The surface to be bound here is a mixed one. Prolines, an alanine and a phenylalanine offer greasy patches, basic R25, R72 and R77 lie close to acidic E21, and glycine-rich loops expose backbone that can hydrogen-bond. A binder has to bury the greasy parts without leaving the charges unpaired. The target is the dinitrogenase iron-molybdenum cofactor biosynthesis domain-containing protein from unclassified Planctomycetota, possibly one domain of a longer sequence.

Target sequence: MNPNDGRRRIALPLTGGRLAEHFGRCEQFVIYQTDPERGSVGPCEMVAAPPHQPGMLPGWLAEKGVDVIIARGMGPRAVREFESRGIEVVVGATDDHANTIILSYLSGDLASGGNVCDH

The binder is a 94-residue helical minibinder. In the starting model, its helix 3 carries most of the interface: F52 and F59 rest on the target's H22, D56 hydrogen-bonds to the backbone of the target's G75, and E60 lies over H52, Q53 and P54. Helix 2 adds a salt bridge from E30 to the target's R77, and helix 4 one from E84 to R25.

Starting binder sequence: SLKDMLNEILSYAKKLKKVISKENAKILQEIIEDIEKAVKEGDMKKAKDYIFSLLDFLFEIKFEAQMLEEKDKKVYKKLVKMAEDFLDEYKRQN

The two are predicted to dock like this:
């Protein structure tokens, strides 16, 4: 499947209702249904992060059909685990609000590749 | 200096490795080795990435850390703090 042509489920890790500063701090995920071709955001769902051990979350999110995870900061070990399950990883989001981040991502305004500490 | 901070992080990470499960100790050892290589090469950008890996790992083992003896819990908590401080200092400098 071409990831740019289909509907995508996009997850963002949250702490206290805002984007988690580090992927590992997340308490919940918000998962958006999106249409990348139209740049539109459909319904979202909020799911609690399970108690977890190293490596568990990428498989768990893959089972939920997540195609993309957008985070403020994530270590390269976690990135590899997500990618090995076919989940695209975007790091370096600077906004705290998931709605703003998802819209920026879909419009192409959200740069990928850097952790927040890289200004 | 960022390098001094990393050496202190490495010292605490090695202490923590000795008191956690064998499976988790293997993961931590790999992260330690990554950080050591970055320090040796003077590559602070890679070091910052590996500190993110360290924090991801530390939060993933939170429940095991809660079951440690109090002296070892202090090592865990200090290591989390030092890793976060490193990222803040890296950001301030870059």
């Amino acid at each position: 499947m071409n990831p740019n042509d289909g509907r995508r489920r996009i997850a963002l890790p949250l702490t206290g209702g805002r984007l988690a500063e580090h992927f590992g701090r997340c308490e919940q995920f918000v998962i958006y249904q999106t249409d990348p071709e139209r740049g539109s955001v459909g319904p979202c769902e909020m799911v609690a992060a399970p108690p977890h051990q190293p490596g568990m979350l990428p498989g768990w999110l893959a089972e939920k059909g997540v195609d993309v995870i957008i985070a403020r900061g994530m270590g390269p070990r976690a990135v590899r685990e997500f990618e090995s399950r076919g989940i695209e990883v975007v790091v370096g989001a600077t906004d705290d609000h998931a709605n703003t981040i998802i819209l920026s991502y879909l419009s192409g305004d959200l740069a990928s590749g850097g952790n927040v500490c890289d200004h | 200096s960022l390098k001094d901070m990393l050496n202190e992080i490495l010292s605490y990470a090695k202490k923590l490795k000795k008191v956690i499960s064998k499976e988790n100790a293997k993961i931590l050892q790999e992260i330690i080795e990554d950080i050591e290589k970055a320090v040796k090469e003077g590559d602070m950008k890679k070091a910052k990435d590996y500190i993110f890996s360290l924090l991801d790992f530390l939060f993933e083992i939170k429940f095991e850390a809660q079951m440690l003896e109090e002296k070892d819990k202090k090592v865990y908590k200090k290591l989390v703090k030092m890793a976060e401080d490193f990222l803040d200092e890296y950001k301030r400098q870059n």

Every structure and every binding result described here was computed; none was measured in a laboratory.

### Variant 1: I27V/I31Y/F59W/I61L

The I27V/I31Y/F59W/I61L variant's predicted binding to the target fell far below that of the starting design, which stayed the current lead. On helix 2, I27 had rested on the target's P54 and I31 on R77. On helix 3, F59 had covered H22, G24 and R25, while I61 also touched P54. With all four replaced, the model could not place the binder reliably, so no new contacts can be read. Reshaping four buried side chains at once may have spoiled their fit, but the set does not show which edit mattered.

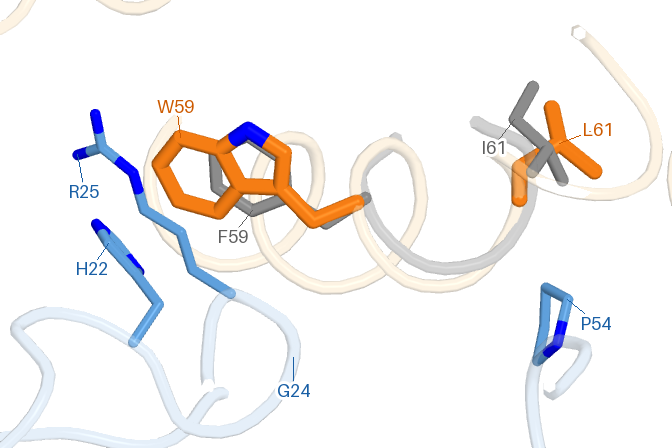
Close-up of F59W and I61L near the target's H22, G24, R25 and P54, with the old side chains in gray, the new ones in orange and the target's residues in blue. The close-ups each come from a single predicted structure, whose polar contacts are dashed; some don't hold up in repeat predictions, and the text doesn't count them.

### Variant 2: S11K/E60R/F63Y/A83G

S11K/E60R/F63Y/A83G was probably a better binder, by the model's estimate, and became the current lead. E60 on helix 3 had lain against the target's H52, Q53 and P54; R60 instead touched G55 and formed a salt bridge with E81. Next to it, F63 had met P51, whereas Y63 packed against H52 and hydrogen-bonded to it. Positions 11 and 83 touched nothing before or after. The binder also shifted, bringing K91 into a salt bridge with E21 but D88 close to that same acid. The likeliest reason for the gain is better charge pairing, though the edits were not separated.

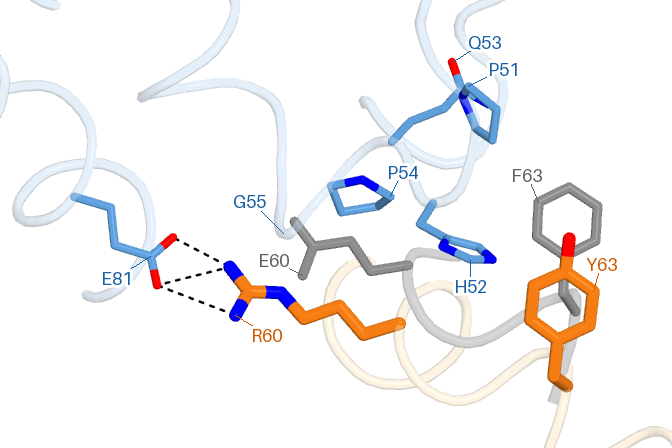
Close-up of E60R and F63Y beside the target's P51, H52, Q53, P54, G55 and E81.

### Variant 3: F52I/L55P/F59M/R60E

With F52I/L55P/F59M/R60E applied, binding to the target was presumably much reduced, and the current lead was kept. All four positions are on helix 3. F52 had packed on the target's H22, G73 and M74, L55 on H22, F59 on H22, G24, R25 and P54, and R60 had paired with E81. The model found no dependable arrangement for the replacements. Proline fits poorly inside a helix, so L55P may have disturbed the whole segment, but the other three edits also altered contact residues and no one of them can be singled out.

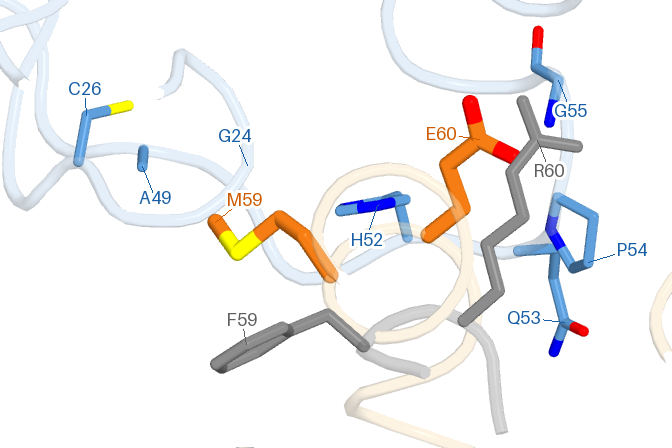
Close-up of F59M and R60E near the target's G24, C26, A49, H52, Q53, P54 and G55.

### Variant 4: M44L/R60D/A65V/M67K

For M44L/R60D/A65V/M67K, the model expected binding to fall, so the current lead did not change. Only position 60 met the target: R60 had touched G55 and paired with E81, while D60 lay against Q53 and P54. The binder moved as well. D56 gained hydrogen bonds to the backbone of G24 and G75, but Y63 lost its bond to H52 and K91 its salt bridge with E21. An acid at position 60 cannot pair with the acidic E81, which may account for part of the loss.

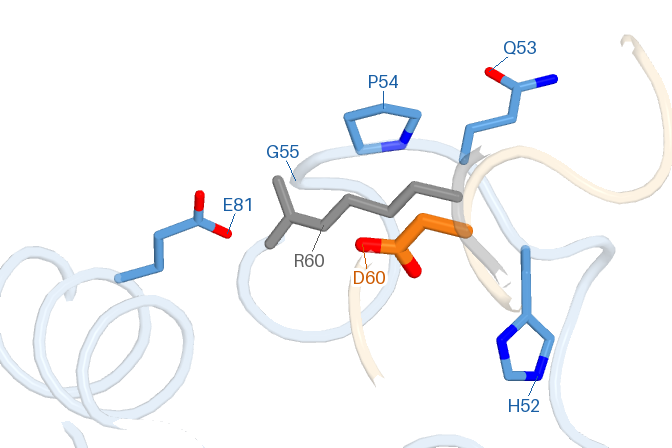
Close-up of R60D near the target's H52, Q53, P54, G55 and E81.

### Variant 5: E30R/F59L/R60Q/E84L

Our model suggested that E30R/F59L/R60Q/E84L strongly hindered recognition of the target, and the current lead stood. E30 had no lasting contact in that lead. The other three did: F59 covered H22, G24, R25 and P54, R60 paired with E81, and E84 on helix 4 both hydrogen-bonded to H22 and formed a salt bridge with R25. The variant had no trustworthy placement. Leucine cannot replace the charge of E84, a plausible cost, although F59L and R60Q changed the interface at the same time.

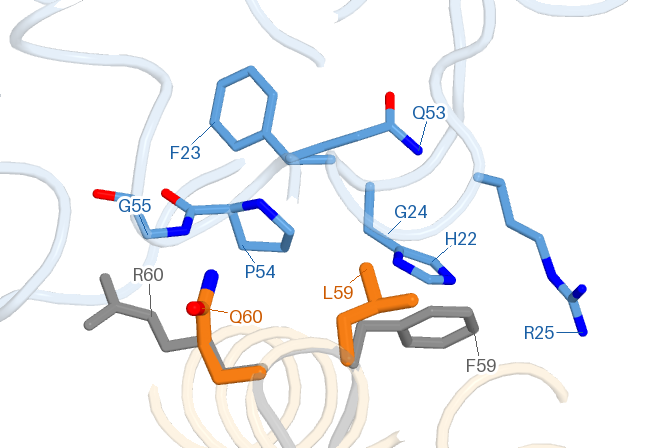
Close-up of F59L and R60Q, with the variant laid onto the earlier design's pose, near the target's H22, F23, G24, R25, Q53, P54 and G55.

### Variant 6: R60M

With R60M in place, predicted binding fell sharply, and R60 stayed in the current lead. This was a single edit, so the result belongs to it. R60 had touched G55 and paired with E81. M60 reached more of the target, lying against F23, H52, Q53, P54 and L57, and its backbone hydrogen-bonded with Q53. The binder shifted, however, and K91 lost its salt bridge with E21. The larger contact area does not explain the drop; losing two charge pairs may have contributed.

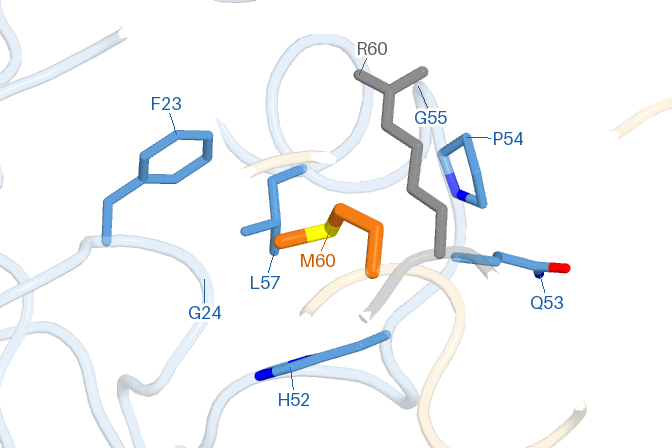
Close-up of R60M near the target's F23, G24, H52, Q53, P54, G55 and L57.

### Variant 7: Y63T

The Y63T variant's predicted binding roughly matched that of the current lead, which was kept. Y63, on helix 3, had packed against the target's H52 and hydrogen-bonded to it. T63, much smaller, made no lasting contact. The model therefore treated this edge contact as dispensable, perhaps because the rest of the interface held the binder without it.

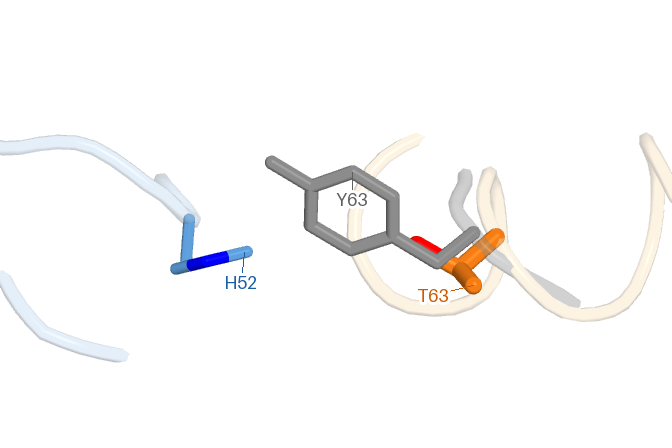
Close-up of Y63T beside the target's H52.

### Variant 8: S53Q/R60T/E84Q/K91W

S53Q/R60T/E84Q/K91W was probably a much worse binder, according to the model, and was not carried forward. S53 had only grazed the target's G75 and P76. The other three positions had carried charge: R60 paired with E81, E84 with R25, and K91 with E21, though K91 also sat near the like-charged R72. No reliable placement emerged for the variant. Removing three charged partners together is a reasonable suspect, but their separate shares are unknown.

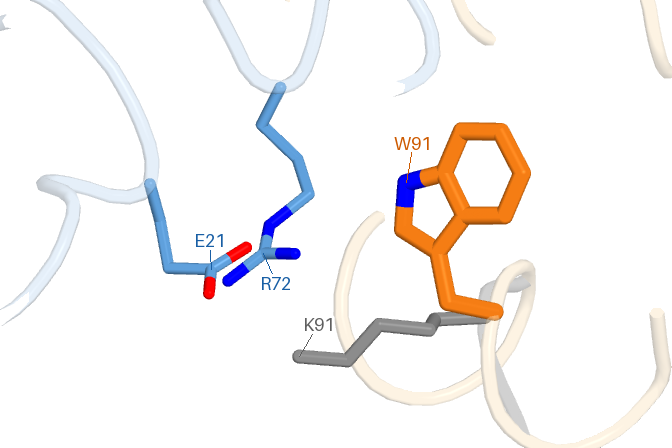
Close-up of K91W, with the variant laid onto the earlier design's pose, near the target's E21 and R72.

### Variant 9: F52T

With F52T applied, binding to the target was presumably far weaker, and the current lead kept its phenylalanine. F52 faces the target from helix 3 and had packed on H22, G73 and M74. Nothing else changed, so the large predicted loss traces to this position, even though the model gave no dependable contacts for T52. Threonine is smaller, more polar and has no aromatic ring, so it probably could not fill the same space.

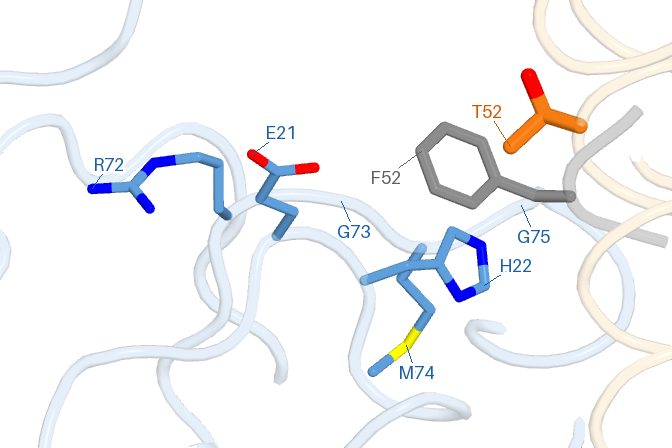
Close-up of F52T near the target's E21, H22, R72, G73, M74 and G75.

### Variant 10: E30D/D56E/F59L/E84Y

For E30D/D56E/F59L/E84Y, the model expected binding to drop steeply, leaving the current lead in place. E30 had no steady contact, and D56 only grazed the target's P54. F59 and E84 were far more engaged, the first against H22, G24, R25 and P54, the second with H22 and R25. The new arrangement was too uncertain to interpret. Tyrosine lacks the negative charge that E84 offered R25, which may have hurt, but D56E cannot be judged from this mixture.

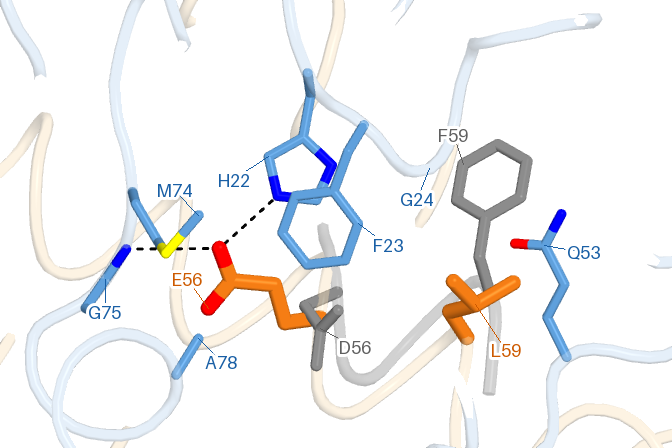
Close-up of F59L and D56E near the target's H22, F23, G24, Q53, M74, G75 and A78.

### Variant 11: D49T/F52T/R60Q/K91Y

Our model suggested that D49T/F52T/R60Q/K91Y badly hindered recognition of the target, so the current lead was unchanged. D49 had brushed M74, G75 and P76, F52 had packed on H22, G73 and M74, R60 had paired with E81, and K91 with E21. No credible placement was found for the replacements. F52T alone had already been predicted to cause a large loss, so it may account for much of this one; the other three edits remain unresolved.

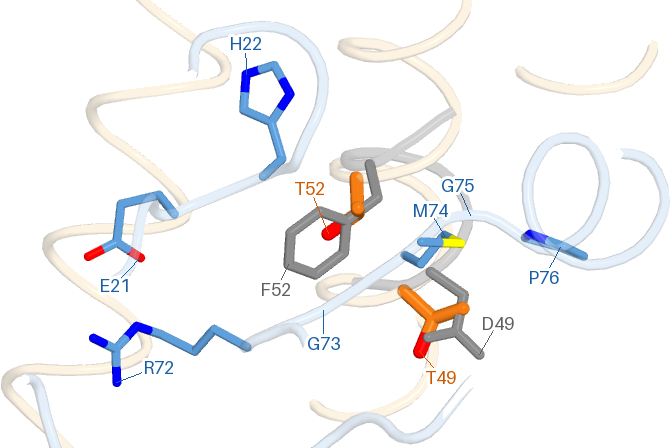
Close-up of F52T and D49T near the target's E21, H22, R72, G73, M74, G75 and P76.

### Variant 12: E30R/Y50W/F52N/K91A

With E30R/Y50W/F52N/K91A in place, predicted binding fell far below the current lead, which was retained. E30 had no lasting contact. Y50 had packed on the target's P76, F52 on H22, G73 and M74, and K91 had paired with E21. The model could not position the variant with confidence. Asparagine, like threonine, is small and polar beside phenylalanine, so F52N is a likely contributor, though not an isolated one.

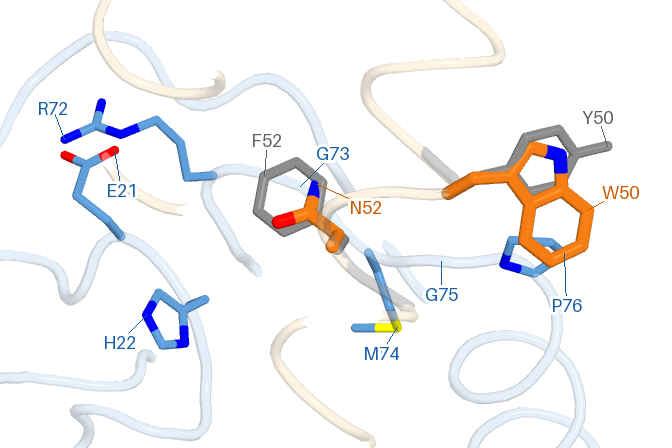
Close-up of F52N and Y50W, with the variant laid onto the earlier design's pose, near the target's E21, H22, R72, G73, M74, G75 and P76.

### Variant 13: D56E

The D56E variant was predicted to bind the target better than the current lead, and took its place. D56 had barely met P54. E56 hydrogen-bonded through its side chain to the backbone of the target's G75. Y63 lost its contacts with H52, a loss the Y63T variant had already suggested was affordable. Glutamate keeps the acid but is longer, which probably helped it reach the loop.

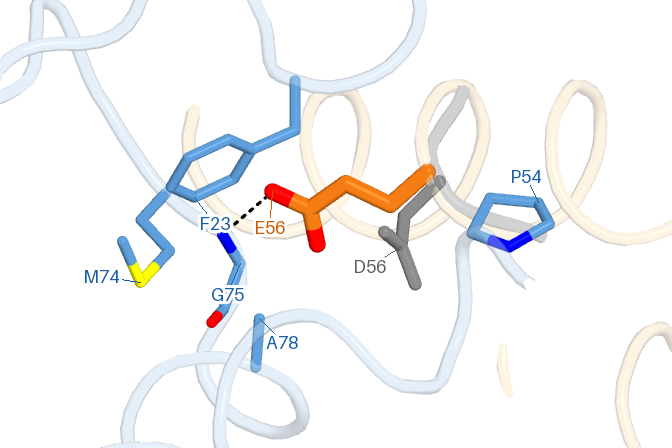
Close-up of D56E near the target's F23, P54, M74, G75 and A78.

### Variant 14: K37E

K37E was probably a neutral change, in the model's view, and the current lead stayed as it was. Neither K37 nor E37, on helix 2, made a steady contact with the target. Elsewhere, F59 picked up a contact with P54, without a clear effect on the prediction. Even a full charge reversal may matter little this far from the interface.

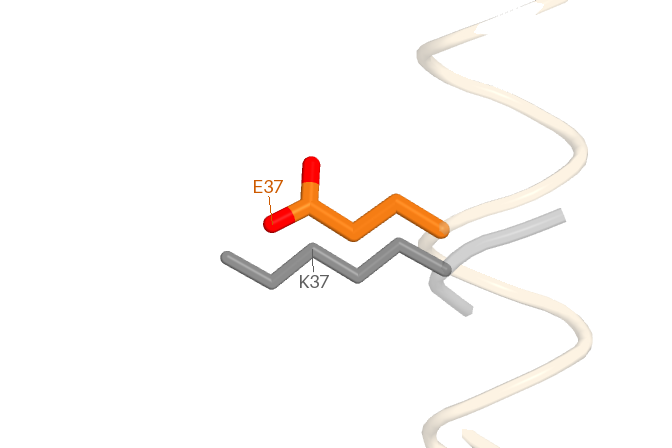
Close-up of K37E, where no target residue is close enough to be drawn.

### Variant 15: D34S/Y50W/F52V/R60M

With D34S/Y50W/F52V/R60M applied, binding to the target was presumably greatly reduced, and the current lead remained. D34 had formed a salt bridge with R77, Y50 had packed on P76, F52 on H22, G73 and M74, and R60 had paired with E81. After a shift of the binder, none of the four replacements kept a steady contact. E56 gained F23, but F59 lost H22 and R25, and E84 lost its hydrogen bond to H22. Valine, smaller than phenylalanine and not aromatic, may have helped loosen this side of the interface, but the four edits acted together.

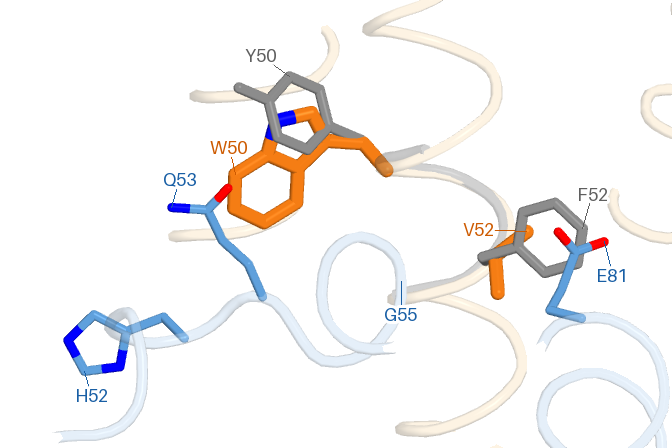
Close-up of F52V and Y50W, with the old binder laid onto the new pose, near the target's H52, Q53, G55 and E81.

### Variant 16: D49S/F52Y/R60I/E84K

For D49S/F52Y/R60I/E84K, the model expected a large fall in binding, and the current lead was kept. D49 had packed on P76, F52 on H22, G73 and M74, R60 had paired with E81, and E84 had bonded to H22 and paired with R25. The replacements had no dependable placement. E84K puts a positive charge where a negative one had faced R25, so repulsion is a plausible cause. F52Y keeps the aromatic ring, and this mixture does not show whether it did harm.

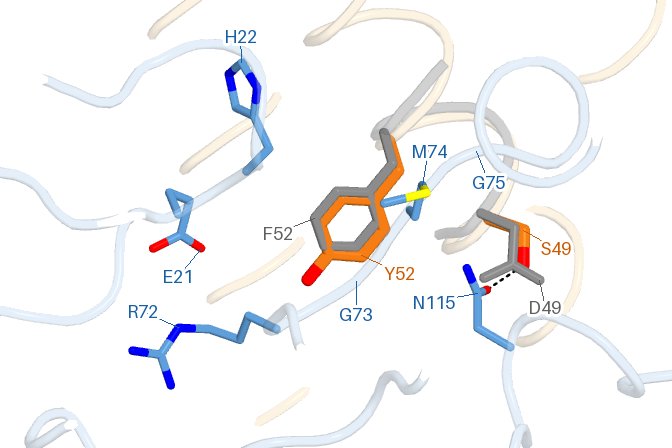
Close-up of F52Y and D49S near the target's E21, H22, R72, G73, M74, G75 and N115.

### Variant 17: F52Y/S53D/E56W/R60F

Our model suggested that F52Y/S53D/E56W/R60F enhanced recognition of the target, making it the new lead. Y52 kept the contacts of F52 with H22, G73 and M74. S53 had only skimmed G75, P76 and R77; D53 packed on them, formed a salt bridge with R77 and hydrogen-bonded to the backbone of R77 and A78. W56 gave up E56's bond to G75 but covered F23, P54, G55, P58, A78 and F82. F60 lost the pairing with E81 and only lightly met Q53, P54 and G55. The new charge pair and the large aromatic surface probably outweighed those losses, though the edits were not tested apart.

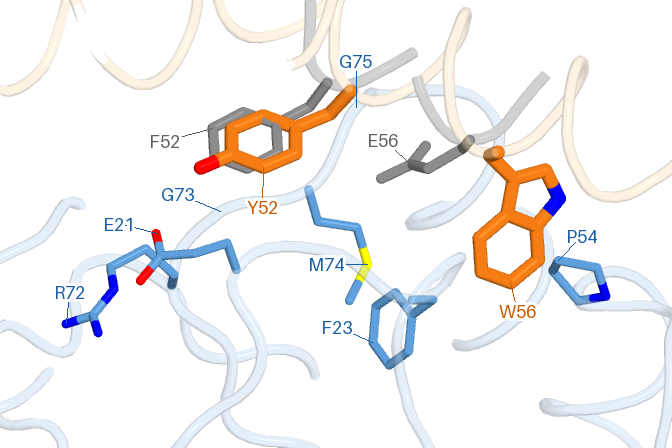
Close-up of F52Y and E56W near the target's E21, F23, P54, R72, G73, M74 and G75.

### The final design

This last variant was the overall best, with binding predicted to be far stronger than that of the starting design.

Final binder sequence: SLKDMLNEILKYAKKLKKVISKENAKILQEIIEDIEKAVKEGDMKKAKDYIYDLLWFLFFIKYEAQMLEEKDKKVYKKLVKMGEDFLDEYKRQN

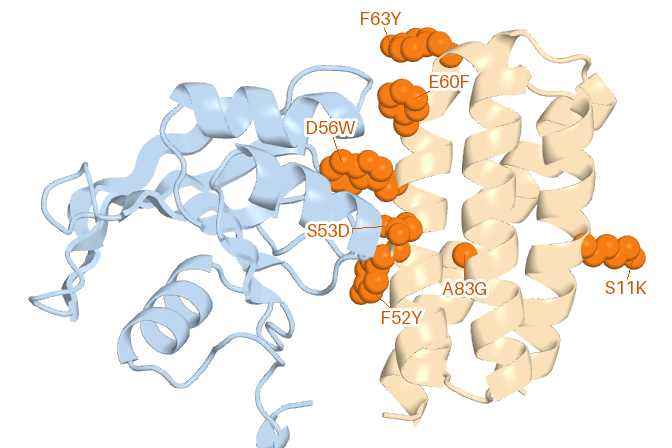
The whole final complex, with the target in pale blue, the binder in pale orange and the side chains that differ from the start shown as orange spheres.

### What this target wants from a binder

The predictions favor a helix 3 that presents aromatic side chains to the target. Position 52 is the clearest case: F52T alone was costly, and sets containing isoleucine, asparagine or valine there also failed. Tyrosine kept the contacts in the final design, although it also appeared in one failed set. F59 is best left alone, since every set that replaced it did badly, but it was never tested by itself.

Position 56 favored glutamate over aspartate in a direct comparison. Tryptophan then worked as part of the final set, where it covered the greasy patch around P54, P58, A78 and F82. Aspartate at position 53 suits the basic R77, again with the credit shared.

Position 60 needs caution. Arginine paired with E81 and was clearly preferred to methionine, and sets with acidic or small polar replacements did poorly. Phenylalanine was nevertheless accepted in the final set, so a positive charge is not strictly required, and extra greasy contact there is no guarantee of a gain.

At the rim, the predictions favor keeping E84 opposite R25 and K91 opposite E21, because every set that replaced either one failed, though neither was isolated. The contact between Y63 and H52 appears optional, and position 37 appears free to vary. Above all, avoid small or polar substitutes for F52, and avoid changing several contact residues at once when the aim is to learn which one matters.